# Side-chain swaps in a minibinder against a DUF7678 protein

The target is a DUF7678 domain-containing protein from Bacillales.

Target sequence: MFREKGSVWMGRRFVGEVDGYYVEAQVFDEPSTYGIAFGRISRLDVYPDRSSGFRSRIACYERGWDGGPPQDRRIRRVVEKTVEHFDRKQVDWAVEEKRYRESRE

Starting binder: QLKVFPKKIRRIMRKLFFLYKRVLISEDKKEMKKLLKLMKKDFKKLKKEAKKDIEAGDSESEKMKKYKKEANNFFANMSLAMSISEKKIEAA

A model of the two together, with the target as the first chain:
Amino acid sequence: MFREKGSVWMGRRFVGEVDGYYVEAQVFDEPSTYGIAFGRISRLDVYPDRSSGFRSRIACYERGWDGGPPQDRRIRRVVEKTVEHFDRKQVDWAVEEKRYRESRE
Amino acid sequence: QLKVFPKKIRRIMRKLFFLYKRVLISEDKKEMKKLLKLMKKDFKKLKKEAKKDIEAGDSESEKMKKYKKEANNFFANMSLAMSISEKKIEAA
């Protein structure tokens, strides 16, 4: 499904196929308020297929949706499945709650 | 990110974030339904309060432009979080 690739960015980079679309994601170990659905994915690109270049990119998230969130129901479902994949793993919510409280100071 | 918002708005946003985190770790369908109901209520309140701020502010200012952008991004992420929560509840 998803396989990790090398990255020069902070966090970990993954690529995979979801519902026939090629997906590239930058993922951190911990969720954040900047991530998609407040989760672990900090960057997300969706392409029609693996051979697509940047010009064919049909959705782009980087601390916000470029051009607004995807309107196409199929692309929205691709994003949801990707978020569910990376955020399904248990996160230590005690650590997250502590970080949330400290960010409020 | 949240610095662009007044305290009242930030408080609601942080409450919504916490409610969603509780849904993500819950295994109790009844608890998740209760949390989602609270999320929907507070999200409606958030949108109402943000609309008031936007209508009262100077629409041409860079501060208000950034406010609108950050608010819309939060709304999109919150809508997605609620959709994910609904699907988790259905699967439970």

Every structure here, and every gain, loss or tie, is computed rather than measured.

## F17I

In the starting binder, the first template, F17 on helix 1 rests against target F38. Variant F17I is predicted to be strongly affinity-enhancing and becomes the template. Isoleucine keeps that contact, while binder F18 gains target W93 and Y100, and binder R22 also reaches W93. The smaller hydrophobic side chain probably lets the helix settle against these aromatics.

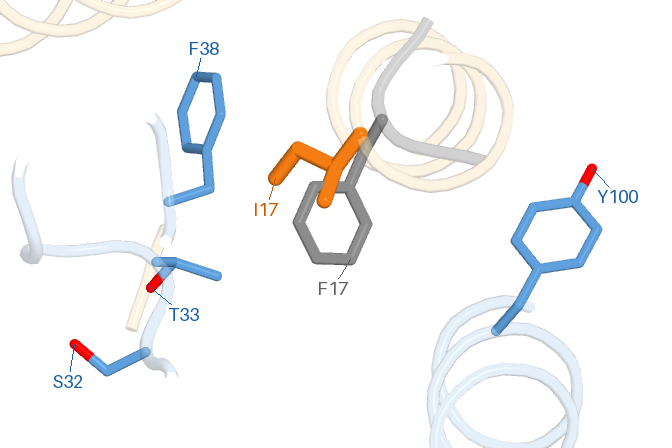
F17I beside target F38 and Y100, with the old side chain gray, the new one orange and target residues blue. The close-ups each come from a single predicted structure, whose polar contacts are dashed; the text counts only contacts that most of the models share.

## E70R, N73S and K87Y

On binder helix 3, E70 grazes target Y34, N73 meets target G64, and K87 lies against target R77. Introduced together, these swaps are a predicted setback for binding, so the template stays. Tyrosine reaches target R77, K81 and E84, but binder positions 70 and 73 disengage and Q1 loses its backbone hydrogen bond. Those losses may outweigh any relief of charge repulsion.

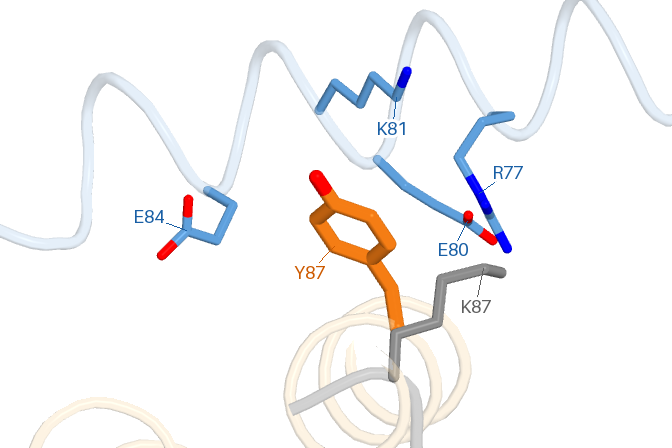
K87Y among target R77, E80, K81 and E84.

## R11Y, A76V and N77V

Binder R11 has no steady partner, and A76 touches target P69. Binder N77 nestles against target I36, A37 and F38, hydrogen-bonding to Y61 and the A37 backbone. If these swaps go ahead, the template is expected to remain by far the better binder. The candidate cannot be placed reliably on the target. Valine's inability to form asparagine's side-chain hydrogen bonds is one plausible cause.

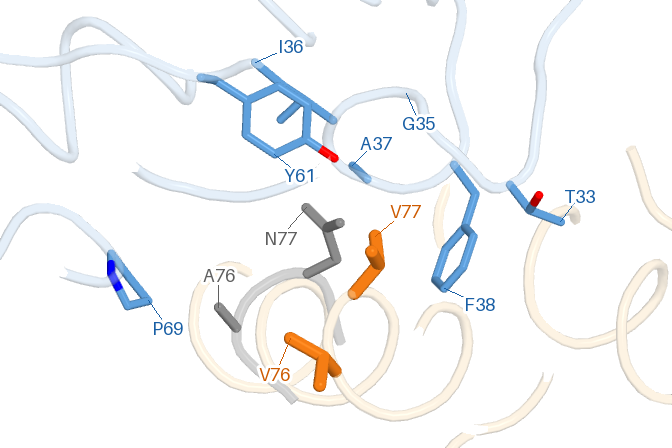
N77V and A76V near target A37, F38, Y61 and P69.

## K21I, N77Y and K87R

Binder K21 hydrogen-bonds to the target F38 backbone and touches target E96. Binder N77 bridges target A37 and Y61, while K87 adjoins target R77. Note that this combination is expected to weaken the complex greatly, so it is dropped. No dependable binding geometry emerges. Tyrosine may be too large for the asparagine site, although its effect is not isolated.

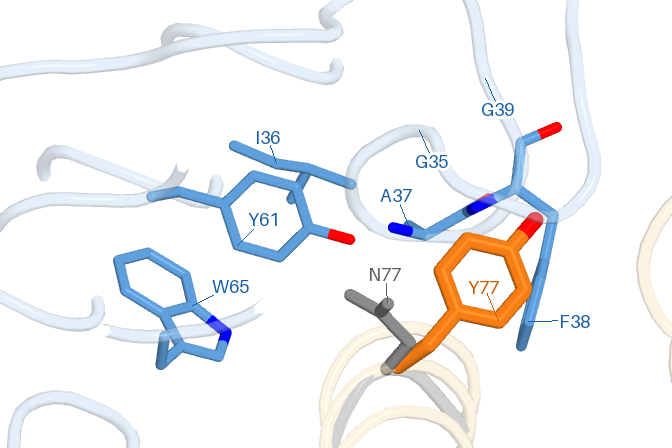
N77Y, laid onto the template's pose, near target A37, F38 and Y61.

## I17Y and F74Y

Binder I17 and F74 meet target F38 from different helices. This variant is predicted to be sharply affinity-lowering and is set aside. Both tyrosines still touch F38, and only the contact between binder L24 and target V91 disappears, so the contacts explain little. Added bulk or buried hydroxyls may suit this hydrophobic cluster poorly.

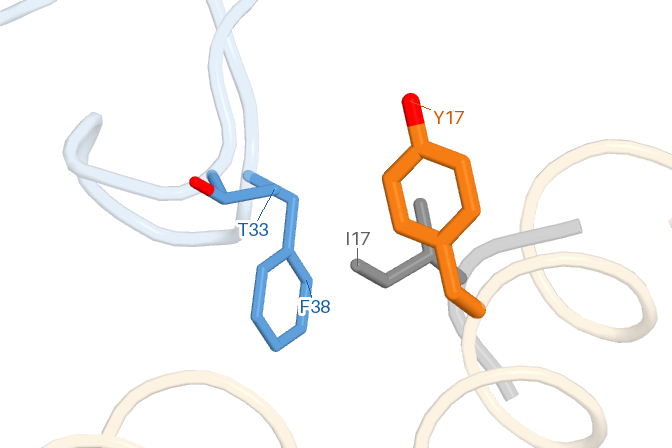
I17Y beside target T33 and F38.

## R14I, K15M and F74G

Binder R14 hydrogen-bonds to the target S103 backbone, K15 touches target Y100, and F74 leans on target F38. In this binder, the swaps are a large predicted setback and are not kept. Isoleucine and methionine retain the old neighbors, though the hydrogen bond goes. Glycine hardly reaches F38, and binder A81 loses it too, suggesting that the enclosure around this ring opens.

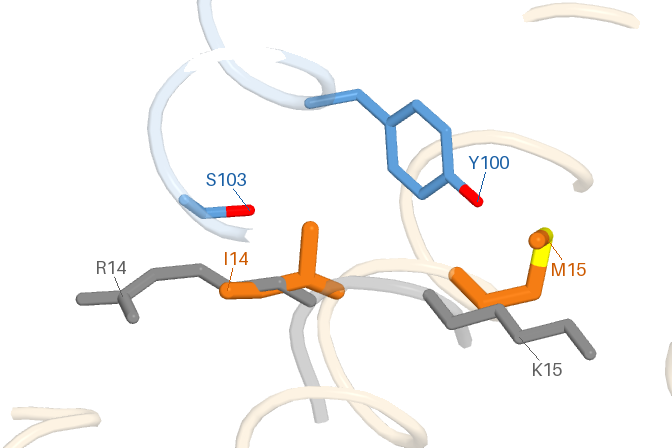
R14I and K15M beside target Y100 and S103.

## K87R

Binder K87 sits against the similarly charged target R77. If K87R goes ahead alone, the template is expected to be roughly matched as a binder, so it stays. Arginine forms a salt bridge with target E80 but remains close to R77, where repulsion may limit any benefit.

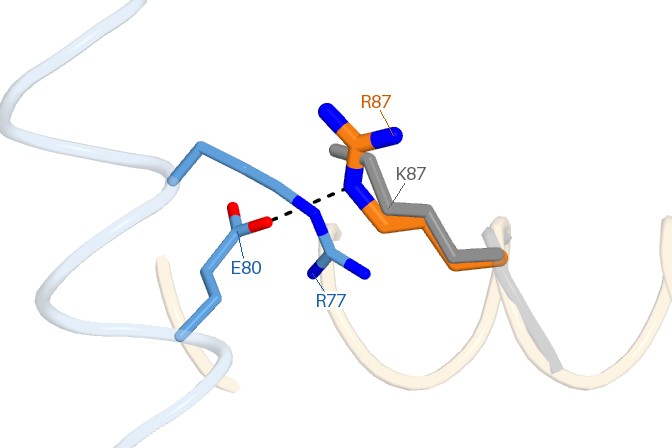
K87R with target R77 and E80.

## Q1S, R14P and N77L

Binder Q1 makes a backbone hydrogen bond with target Y34, R14 bonds to target S103, and N77 to target A37 and Y61. These swaps are expected to weaken the complex severely and are discarded. Serine preserves its bond, but proline and leucine make contact without theirs. Leucine is near asparagine in size, hinting that this site needs polarity, though proline could also distort helix 1.

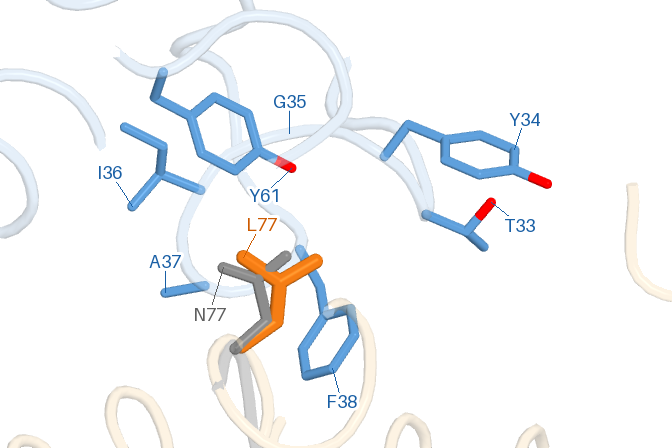
N77L among target I36, A37, F38 and Y61.

## R14Y and F18R

Binder R14 contacts target S103, while F18 lies across target W93, E97 and Y100. The variant is predicted to be roughly affinity-preserving, and the template is retained. Tyrosine only brushes target T33, arginine finds no steady partner, and binder R22 and I25 lose target W93. Binder K21 gains a hydrogen bond to target Q90, but the contacts do not readily explain the tie.

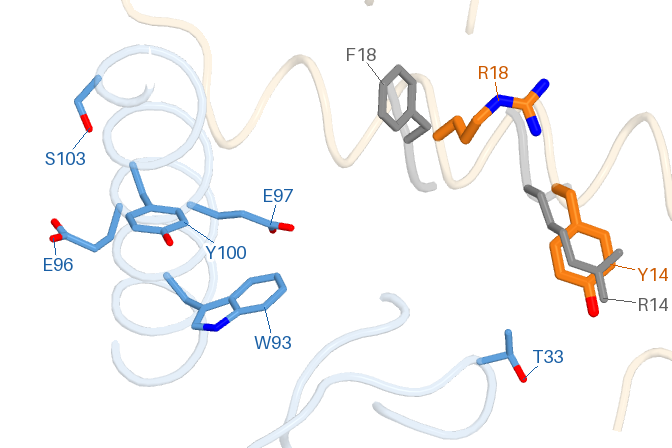
F18R and R14Y with target T33, W93, E97, Y100 and S103.

## A76S, I84L and K87R

Binder A76 touches target P69, I84 meets target E80 and V83, and K87 adjoins target R77. Introduced together, the swaps are a predicted improvement for binding, and all enter the template. Serine keeps P69, leucine extends its contacts to target E84, and arginine forms the E80 salt bridge. Since K87R alone is neutral, leucine's different branching may help, or the swaps may cooperate.

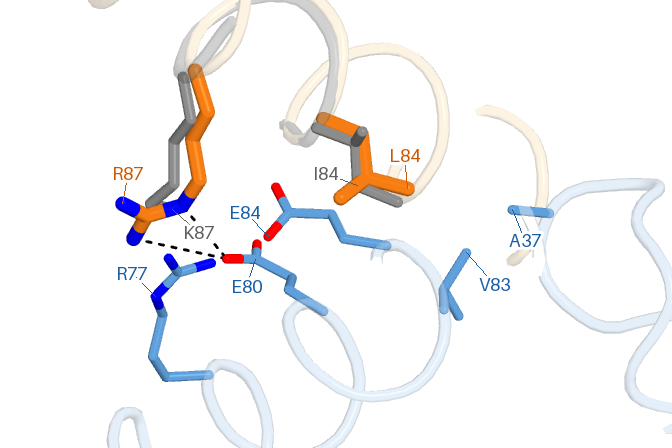
I84L and K87R against target R77, E80, V83 and E84.

## I17F, F74L and L84E

Binder I17 and F74 flank target F38, and L84 covers target E80, V83 and E84. If these swaps go ahead, the template is predicted to remain much the better binder. The candidate's position on the target is uncertain. It undoes the favorable swap at binder position 17 and puts a negative charge where two target glutamates lie, either of which could contribute.

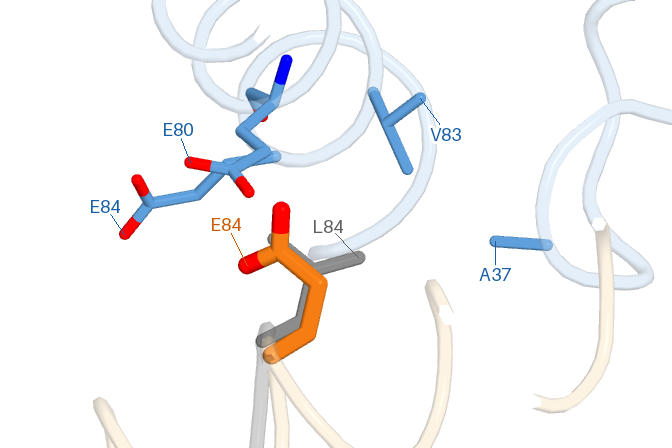
L84E near target E80, V83 and E84.

## K21F and S76A

Binder K21 contacts target E96 and the F38 backbone, while S76 touches target P69. Note that this pair is expected to leave the complex about as strong, so the template stands. Alanine keeps P69, and phenylalanine meets target W93, E97 and Y100. This new packing may just offset the lost lysine hydrogen bond and the contacts surrendered by binder K15 and R22.

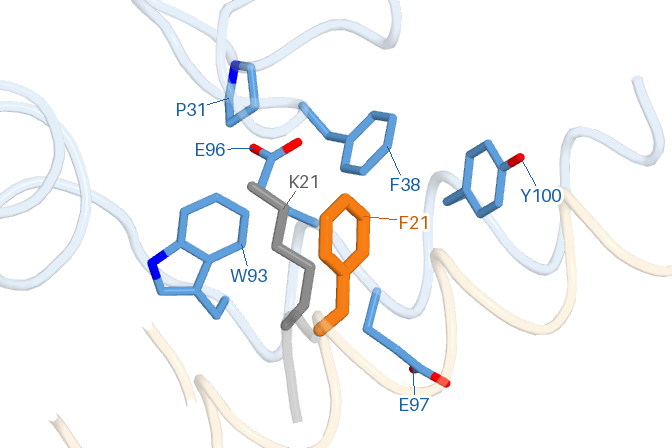
K21F among target F38, W93, E97 and Y100.

## K21F

Binder K21, with its hydrogen bond to target F38, now changes alone. Variant K21F is computed to be approximately affinity-preserving and is not adopted. The ring makes the same trade of contacts. Comparison with the previous candidate suggests that alanine and serine serve equally at binder position 76, pointing indirectly to I84L in the earlier gain.

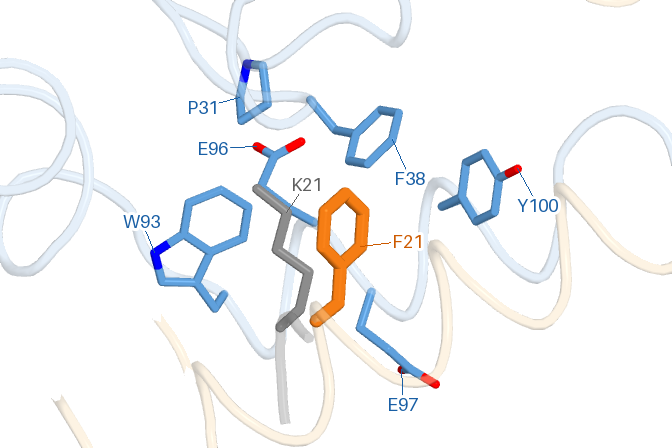
K21F with target W93, E96, E97 and Y100.

## F18I and K21A

Binder F18 spans target W93, E96, E97 and Y100, and K21 touches target F38 and E96. Introduced into this binder, the pair is a predicted improvement for binding and gives the new template. Isoleucine meets target E97, Y100 and R101, and alanine touches E97. Binder I17 gains Y100, and binder R22 forms a salt bridge with E97. Together, the smaller side chains probably let helix 1 reseat.

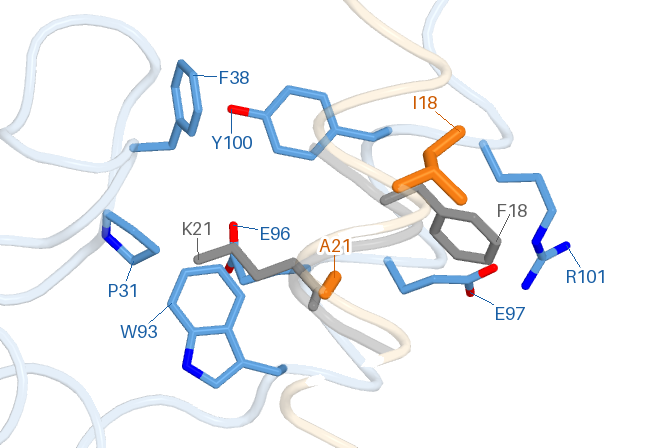
F18I and K21A near target W93, E97, Y100 and R101.

## Q1T, R22Y and L24Y

Binder Q1 hydrogen-bonds to target T33 and Y34, R22 pairs with target E97, and L24 rests on target W93. If these swaps go ahead, the template is expected to stay far ahead as a binder. Threonine loses T33, binder Y22 has no steady partner, and binder Y24 turns to target D87 and V91. Losing the salt bridge and the T33 bond may cost more than the new contacts return.

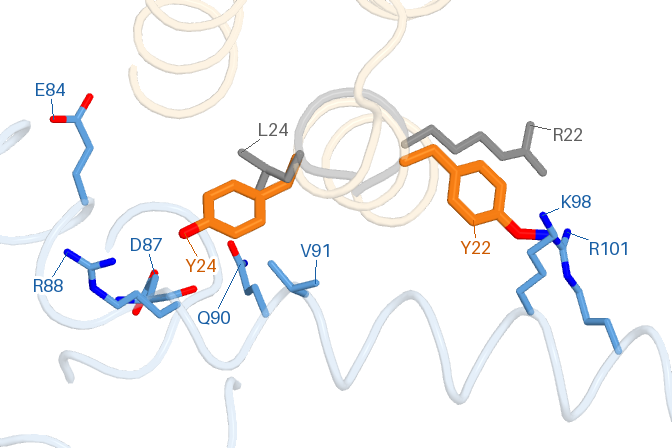
L24Y and R22Y with target D87, V91 and R101.

## R14Y and L84N

Binder R14 touches target Y100 and bonds to the target E105 backbone, while L84 covers target E80, V83 and E84. This pair is expected to weaken the complex greatly and is rejected. Tyrosine shifts to target E97, which binder I25 loses, and asparagine makes only glancing contact. R14Y appeared in an earlier tie, so lost leucine packing seems the likelier cause, although the background differs.

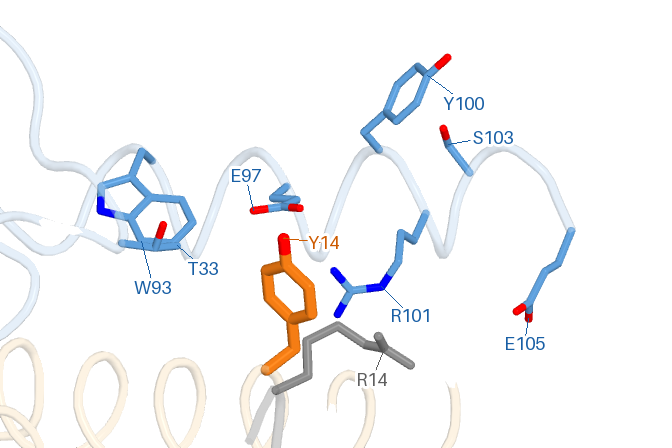
R14Y near target E97, Y100 and E105.

## What this target wants from a binder

The best design carries F17I, F18I, K21A, A76S, I84L and K87R. It is predicted to bind far better than the start, with a confidently modelled interface.

Final binder: QLKVFPKKIRRIMRKLIILYARVLISEDKKEMKKLLKLMKKDFKKLKKEAKKDIEAGDSESEKMKKYKKEANNFFSNMSLAMSLSERKIEAA

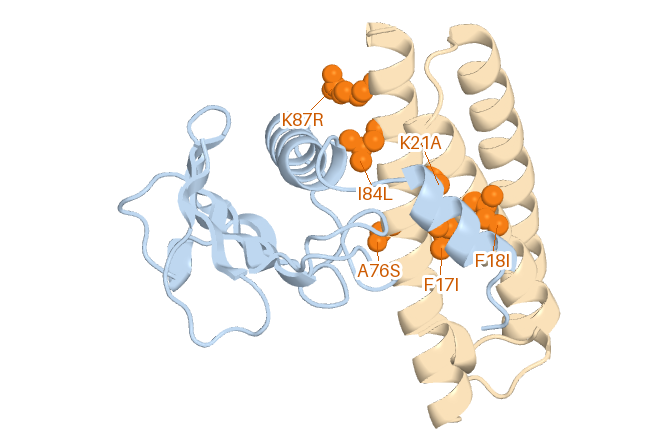
The final complex, with the target pale blue, the binder pale orange and side chains that differ from the start as orange spheres.

The predictions favor a hydrophobic enclosure for target F38, built from binder I17, F74, M78 and A81. Isoleucine over phenylalanine at position 17 is the only gain traced to a single swap. Nearby, they favor binder N77, which hydrogen-bonds to target A37 and Y61.

On helix 1, they favor compact I18 and A21 together, with R22 paired to target E97. On helix 3, they favor leucine at position 84 against target V83, while accepting alanine or serine at 76 and lysine or arginine at 87.

They argue against aromatics at binder position 17, replacing F74 or N77, and polar or acidic residues at 84, although most of these warnings rest on combined swaps.